# Mutating a minibinder against a WapI family immunity protein

The target is a WapI family immunity protein from Eubacteriales, possibly a single domain of it.

Target sequence: MKAVCEYNNNSIEIINFTHYAEDDIDGNPYNCTFTVKVVSNGFQGIAECECDYNGWMKFVDNLDKLYNFKINVVTLNDISYGSKVTFNLDNSGHIDISGVLYGEHAEQSLHFSFAADQTCLVNFIDELKIY

Starting binder: GLDEEVLAVWRESRADGARRGDRLDKSAHYRAIVSYVKRHGVPPDPALVKQVVDELAEAYDRDPSDEEAVRRIVEAHRAALLQ

Predicted complex (target, then binder):
């Protein structure tokens, strides 16, 4: 799996998404794993992230709603190590993608913010919906 | 017992460290604890199991070789897990 949103040499990428569906019935909050890669204004970060499947599906659904101007803010949270990505949409279709990625043992981190627009999201959303 | 089953998963996380960036496999530990609790006829408490897994992850972050920490954490929560 690979989903990419790229704008003016900045990007966010989600890869290696895995859903351990056998764990759904026991409420396992760590049953989805994925990698987030960010390139922001010459800085790069990679974080290994976890969430539950309901949280993943809500993120994807909310991002679709954001694309359609139904809501203005969507957040993806790593429940294990605190990484976070936020999509903010303004009334003109401009998007700010911001957050923090934590590396191993939180010894390194990337705080990032970069501008994008609504048009860069469509492929990203379509690629996320495959999961 | 529970401590032995959790320790087995802990050791697997350590052996697999290069692929996981030296982090505990929280999902595997959650699964092991739930499996044990269910086999003993108790409905698992997801919030309590998550709490135990998060404590194991903190201990792992401090020292992946500290297997006594596994025993201590499991024993501290054993009664509540099997209620």
């Amino acid at each position: 799996m690979k989903a990419v949103c790229e704008y003016n040499n900045n990007s966010i990428e989600i890869i290696n998404f895995t859903h351990y569906a056998e764990d759904d019935i026991d409420g396992n909050p760590y049953n989805c794993t994925f990698t987030v890669k960010v390139v922001s204004n010459g800085f790069q970060g990679i974080a290994e992230c976890e969430c539950d499947y309901n949280g993943w599906m809500k993120f994807v659904d909310n991002l679709d709603k954001l694309y359609n101007f139904k809501i203005n803010v969507v957040t993806l949270n790593d429940i294990s190590y605190g990484s976070k990505v936020t999509f903010n949409l303004d009334n003109s279709g401009h998007i700010d993608i911001s957050g923090v990625l934590y590396g191993e043992h939180a010894e390194q981190s990337l705080h990032f913010s970069f501008a994008a627009d609504q048009t860069c999201l469509v492929n990203f959303i379509d690629e996320l919906k495959i999961y | 017992g529970l401590d032995e089953e959790v320790l087995a998963v802990w050791r697997e996380s350590r052996a697999d460290g290069a692929r996981r960036g030296d982090r505990l496999d929280k999902s595997a530990h959650y699964r092991a604890i739930v499996s044990y609790v269910k086999r003993h006829g108790v409905p698992p408490d997801p919030a309590l199991v998550k709490q135990v897994v998060d404590e194991l992850a903190e201990a792992y972050d401090r020292d992946p070789s500290d297997e006594e920490a596994v025993r201590r954490i499991v024993e501290a929560h054993r009664a509540a897990l099997l209620q």

All structures and binding effects here are computed, not measured.

## Round 1

For K to A at position 26, Y to R at 30 and K to R at 38, predicted binding is far lower. In the parent, these helix 2 residues grip target loops: K26 lies against target Y30 and S80, binder Y30 covers target residues 26 to 30, and K38 pairs with target D26. The variant has no reliable pose, and no single mutation can be blamed.

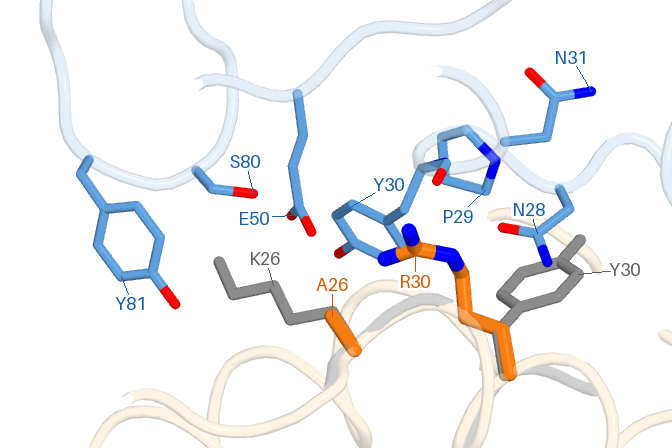
Y to R at 30 and K to A at 26, overlaid on the parent's pose near target Y30 and S80, with old side chains gray, new ones orange and target residues blue. In every panel, a dashed line is a polar contact in that particular model; only those that persist from model to model count as bonds in the text.

## Round 2

Due to K to W at position 38 and K to Y at 50, the predicted interaction is badly undermined. The binder gives up K38's salt bridge to target D26 and the lysine on helix 3 that rests on target P29 and Y30. Rigid rings may substitute poorly for flexible, charged chains, but the placement is too uncertain to tell.

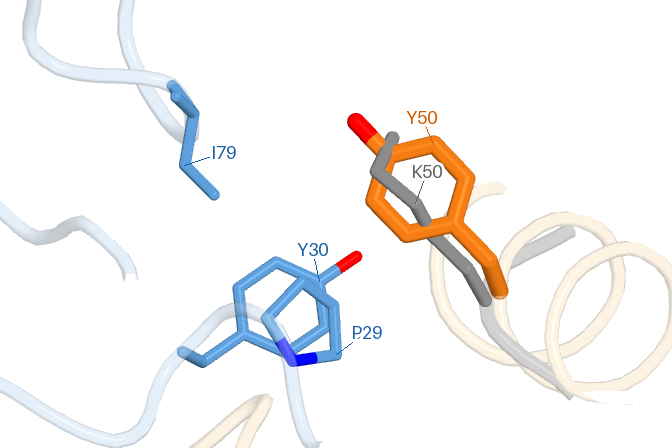
K to Y at 50, with target P29, Y30 and I79.

## Round 3

The variant with K to W at position 50 and V to Q at 53 is expected to bind much more weakly than the parent. Both original side chains pack against target Y30. Added bulk or polarity could spoil that fit, though the model settles on no pose.

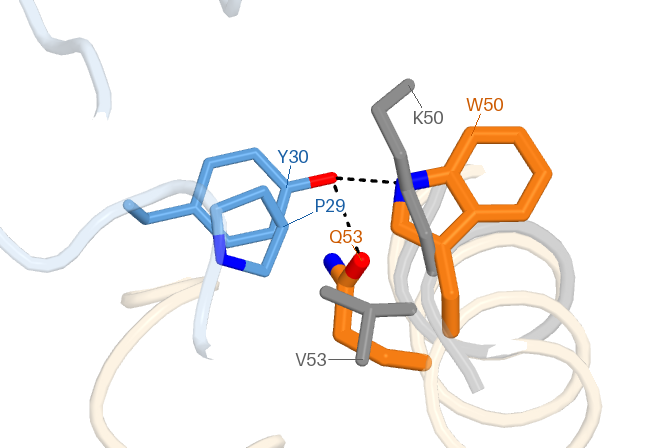
K to W at 50 and V to Q at 53, with target P29 and Y30.

## Round 4

Following D to L at position 22, Y to V at 30 and D to E at 61, modelled binding is reduced. Both parent aspartates hydrogen-bond to target H105, and valine is probably too short to cover the loop as binder Y30 does. Removing D22's like charge beside target E104 does not rescue the combination, whose pose is uncertain.

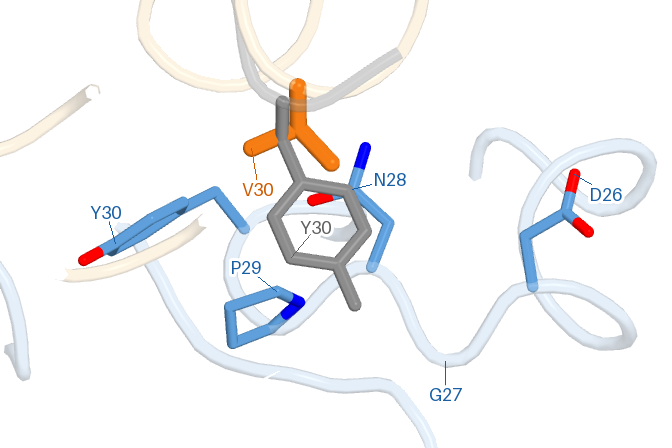
Y to V at 30, with target D26 through Y30.

## Round 5

Mutating G to L at position 21, Y to M at 30 and V to L at 53 sharply weakens predicted binding. Binder G21 only grazes target E104, so losing the ring at 30 or crowding target Y30 from 53 seems a likelier cause. No dependable pose is available to check this.

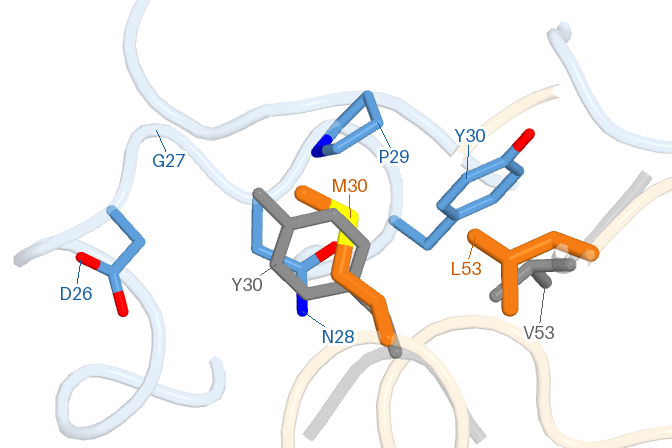
Y to M at 30 and V to L at 53, with target D26 through Y30.

## Round 6

For K to A at position 26 and V to I at 34, computed binding is much lower, with no trustworthy pose. Alanine cannot supply the lysine's long packing surface against target Y30 and S80. This is its second appearance in a large loss, but the bulkier isoleucine, where valine meets target D26, may also contribute.

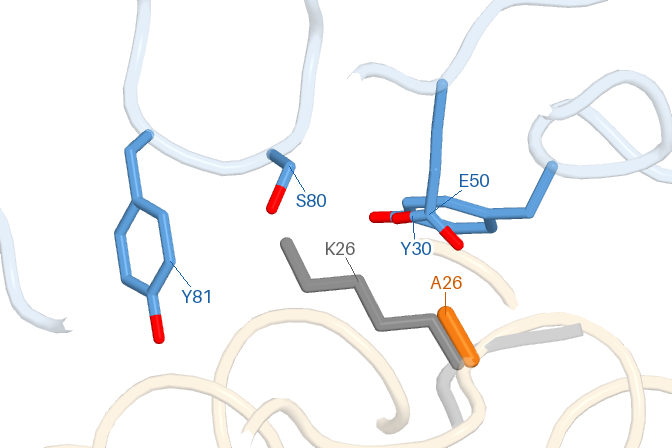
K to A at 26, with target Y30, E50, S80 and Y81.

## Round 7

With Y to F at position 30, the predicted interaction is essentially undisturbed, and the parent stays. Phenylalanine loses the hydrogen bonds to the backbone of target D26 and G27 but still packs across target G27, N28, P29 and Y30. The ring apparently matters more than its hydroxyl.

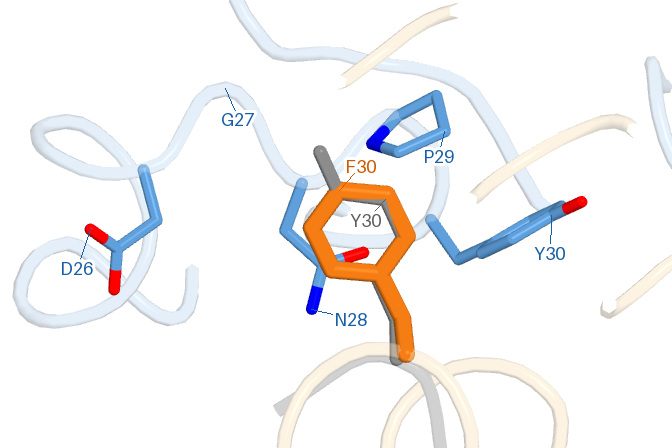
Y to F at 30, with target D26 through Y30.

## Round 8

The variant with K to R at position 26 is predicted to bind more strongly, and it becomes the parent. Arginine keeps the packing on target Y30 and S80 and the bond to the S80 backbone, while adding hydrogen bonding to S80 and packing on Y81. Its broad guanidinium group, rich in donors, likely suits this mix of polar and aromatic surface.

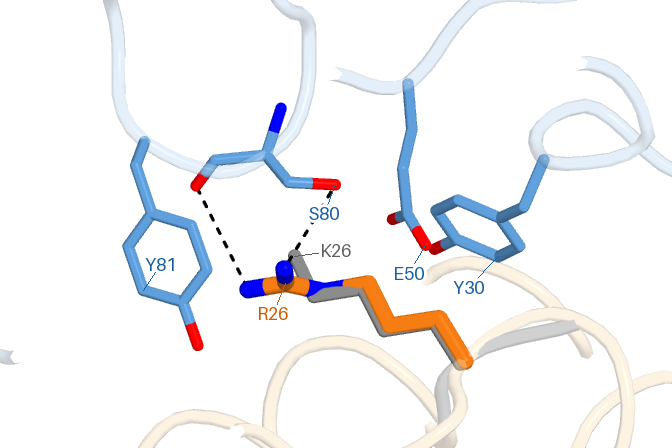
K to R at 26, with target Y30, E50, S80 and Y81.

## Round 9

Following R to K at position 20 and V to K at 53, modelled binding is greatly reduced, and the pose is unresolved. In the current parent, loop residue R20 only brushes target E50. Suspicion falls more on position 53, where a long, charged chain replaces compact hydrophobic packing against target Y30.

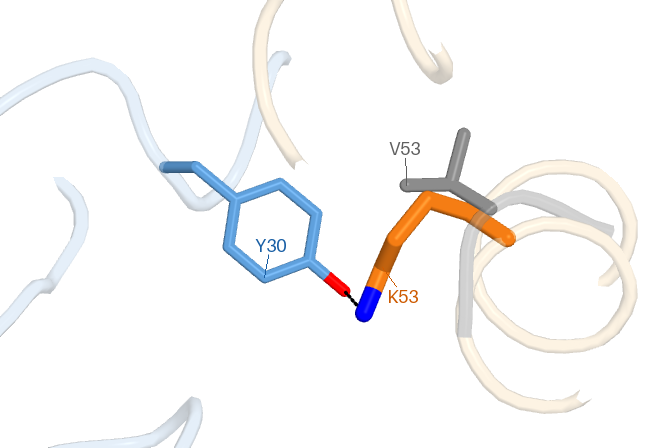
V to K at 53, with target Y30.

## Round 10

Mutating K to Y at position 38 weakens predicted binding. The salt bridge to target D26 disappears, and the neutral tyrosine hardly reaches that residue. As the only mutation, it suggests that positive charge is valuable here.

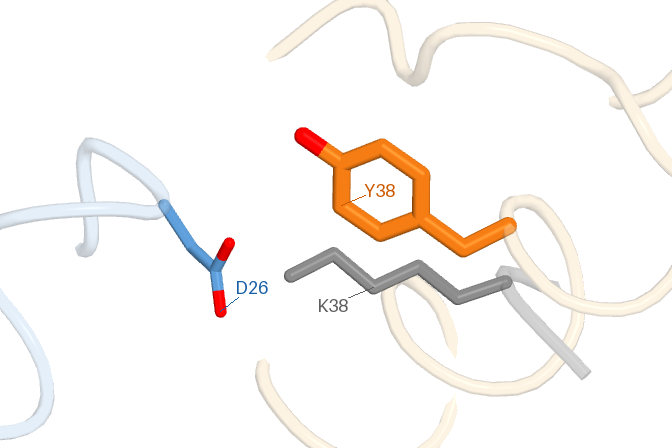
K to Y at 38, with target D26.

## Round 11

For G to T at position 21, R to Q at 23 and K to R at 50, computed binding is far lower. Binder T21 makes no lasting contact. Q23 still packs on target Y81 but lacks arginine's bonds to the backbone of target E48 and G103. R50 keeps target P29 but lets go of target Y30. New contacts elsewhere, including a salt bridge from binder R19 to target E50, evidently do not compensate.

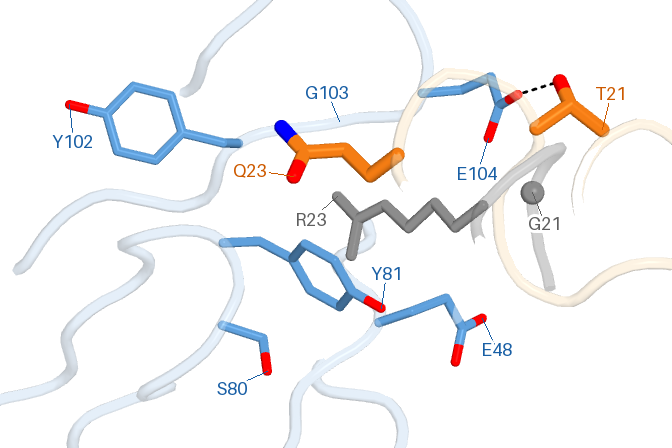
R to Q at 23 and G to T at 21, with target E48, Y81 and G103.

## Round 12

Due to R to K at both positions 20 and 31, the predicted interaction is reinforced, and both lysines carry forward. Binder K20 forms a salt bridge with target E50, where the parent's arginine makes only glancing contact. K31 preserves the packing and salt bridge with target D23. The contacts point toward position 20, although neither mutation is tested alone.

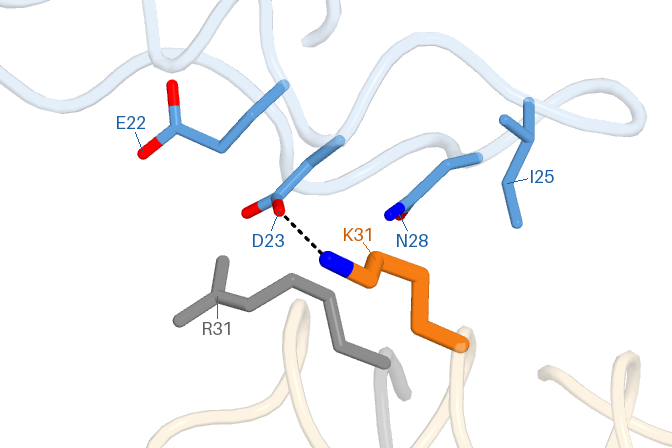
R to K at 31, with target E22, D23, I25 and N28.

## Round 13

The variant with R to V at position 23 is predicted to bind more weakly than the parent. Valine retains packing on target Y81, but its side chain cannot hydrogen-bond to the backbone of target E48. Binder S27 also loses its bond to target D23, while binder D22 gains a backbone bond to target H105. Hydrophobic contact alone seems insufficient at 23.

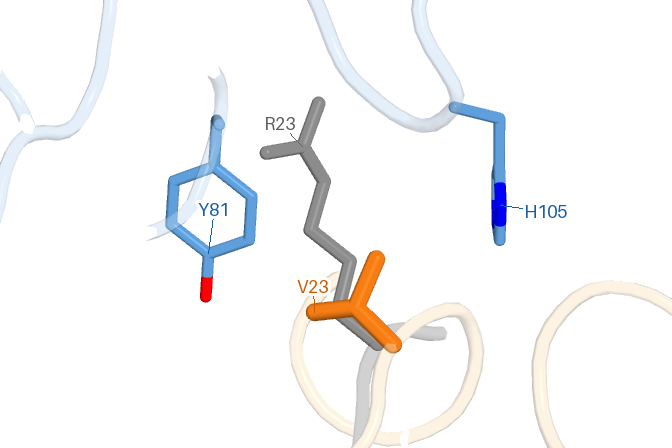
R to V at 23, with target Y81 and H105 and the old binder overlaid on the new pose.

## Round 14

Following R to V at position 23 and R to W at 26, modelled binding is greatly reduced, with no convincing pose. The drop exceeds that for valine alone, implicating tryptophan. Its rigid ring probably cannot reproduce how binder R26 fits against target Y30, S80 and Y81 while hydrogen-bonding to Y81.

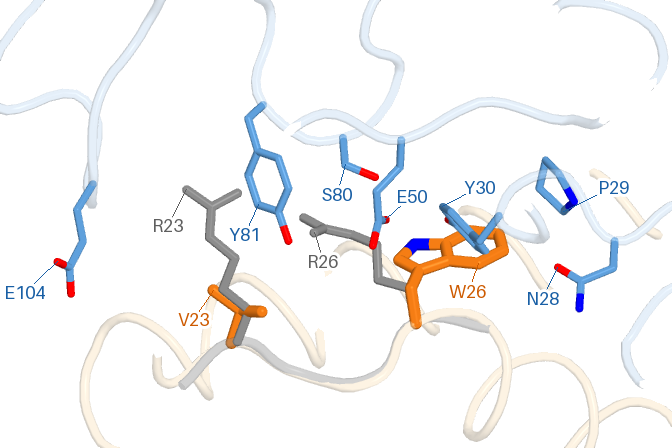
R to W at 26 and R to V at 23, overlaid on the parent's pose near target Y30, S80 and Y81.

## Round 15

Mutating K to M at position 20, S to N at 27 and Y to H at 30 sharply weakens predicted binding. Neutral methionine forfeits the salt bridge to target E50. Asparagine keeps most of serine's contacts, but the smaller histidine ring loses target G27 and the bond to the target D26 backbone. Binder R26 also leaves target Y81. These losses plausibly outweigh new contacts with target H105 and S80.

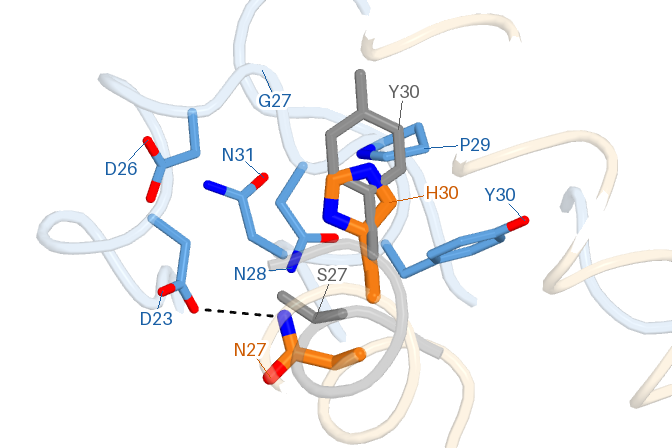
Y to H at 30 and S to N at 27, with target D23 and D26 through N31.

## Round 16

For D to S at position 16, G to L at 21 and L to A at 24, computed binding is higher, and all three carry forward. Binder S16 and A24 make no steady contact, whereas the backbone of L21 now hydrogen-bonds to target Y81. The pose shifts: binder K20 packs on target Y81, and binder R23 trades target E48 and Y81 for packing on Y20 and a salt bridge to D23. Binder R26 loses its bond to target Y81. The gain may come from this repositioning and cannot be assigned to one mutation.

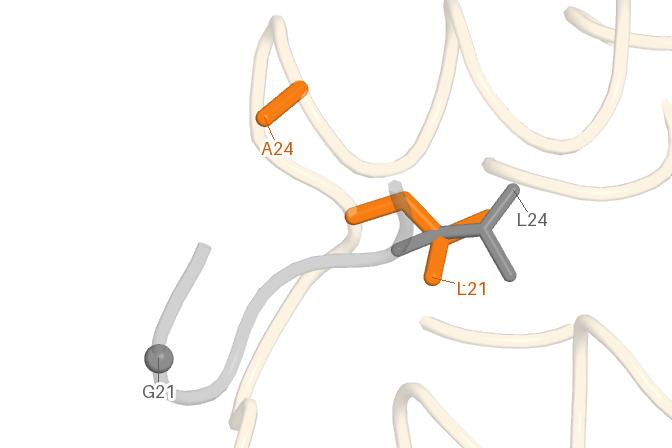
G to L at 21 and L to A at 24, with the old binder overlaid on the new pose and no target residue close enough to draw.

## Round 17

Due to D to E at position 3, A to G at 28 and K to R at 31, the predicted interaction is undermined. Binder positions 3 and 28 have no lasting target contact, and R31 keeps the salt bridge to target D23. Binder L21, however, loses its backbone bond to target Y81. Glycine might loosen helix 2, but the mutated residues' own contacts do not explain the result.

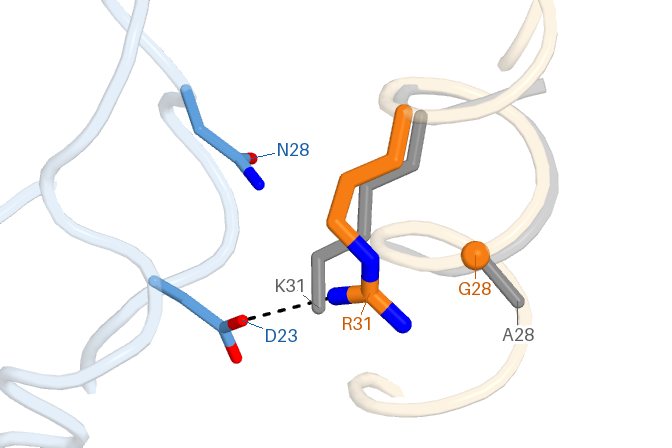
K to R at 31 and A to G at 28, with target D23 and N28.

## What this target wants

The best design comes from round 16, with a confidently modelled interface and predicted binding far above the start. It carries S16, K20, L21, A24, R26 and K31.

Final binder: GLDEEVLAVWRESRASGARKLDRADRSAHYKAIVSYVKRHGVPPDPALVKQVVDELAEAYDRDPSDEEAVRRIVEAHRAALLQ

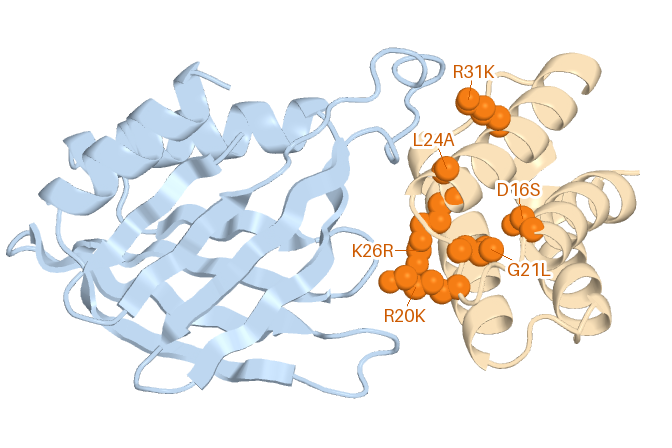
The final complex, with the target pale blue, the binder pale orange and side chains that differ from the start as orange spheres.

The predictions favor a binder that wraps the target loop from D23 to Y30. Binder position 30 wants a six-membered aromatic ring, Y or F, across target G27 to Y30. Binder V53 and D54 offer compact packing and a hydrogen bond to target Y30, while K50 lies against target P29 and I79.

Positive side chains suit the loop's acids: binder R23 and K31 for target D23, and K38 for target D26. Arginine is preferred at binder position 26, against target Y30 and S80. In the final pose, binder K20 and the L21 backbone engage target Y81. Binder S27 bonds to target D23 and N28, and binder D61 to target H105, though neither position is tested alone.

The clearest things to avoid are valine at binder position 23, tyrosine at 38 and tryptophan at 26. Alanine at 26, residues other than Y or F at 30, and replacements at 50 or 53 also accompany predicted losses, but only in combination with other mutations.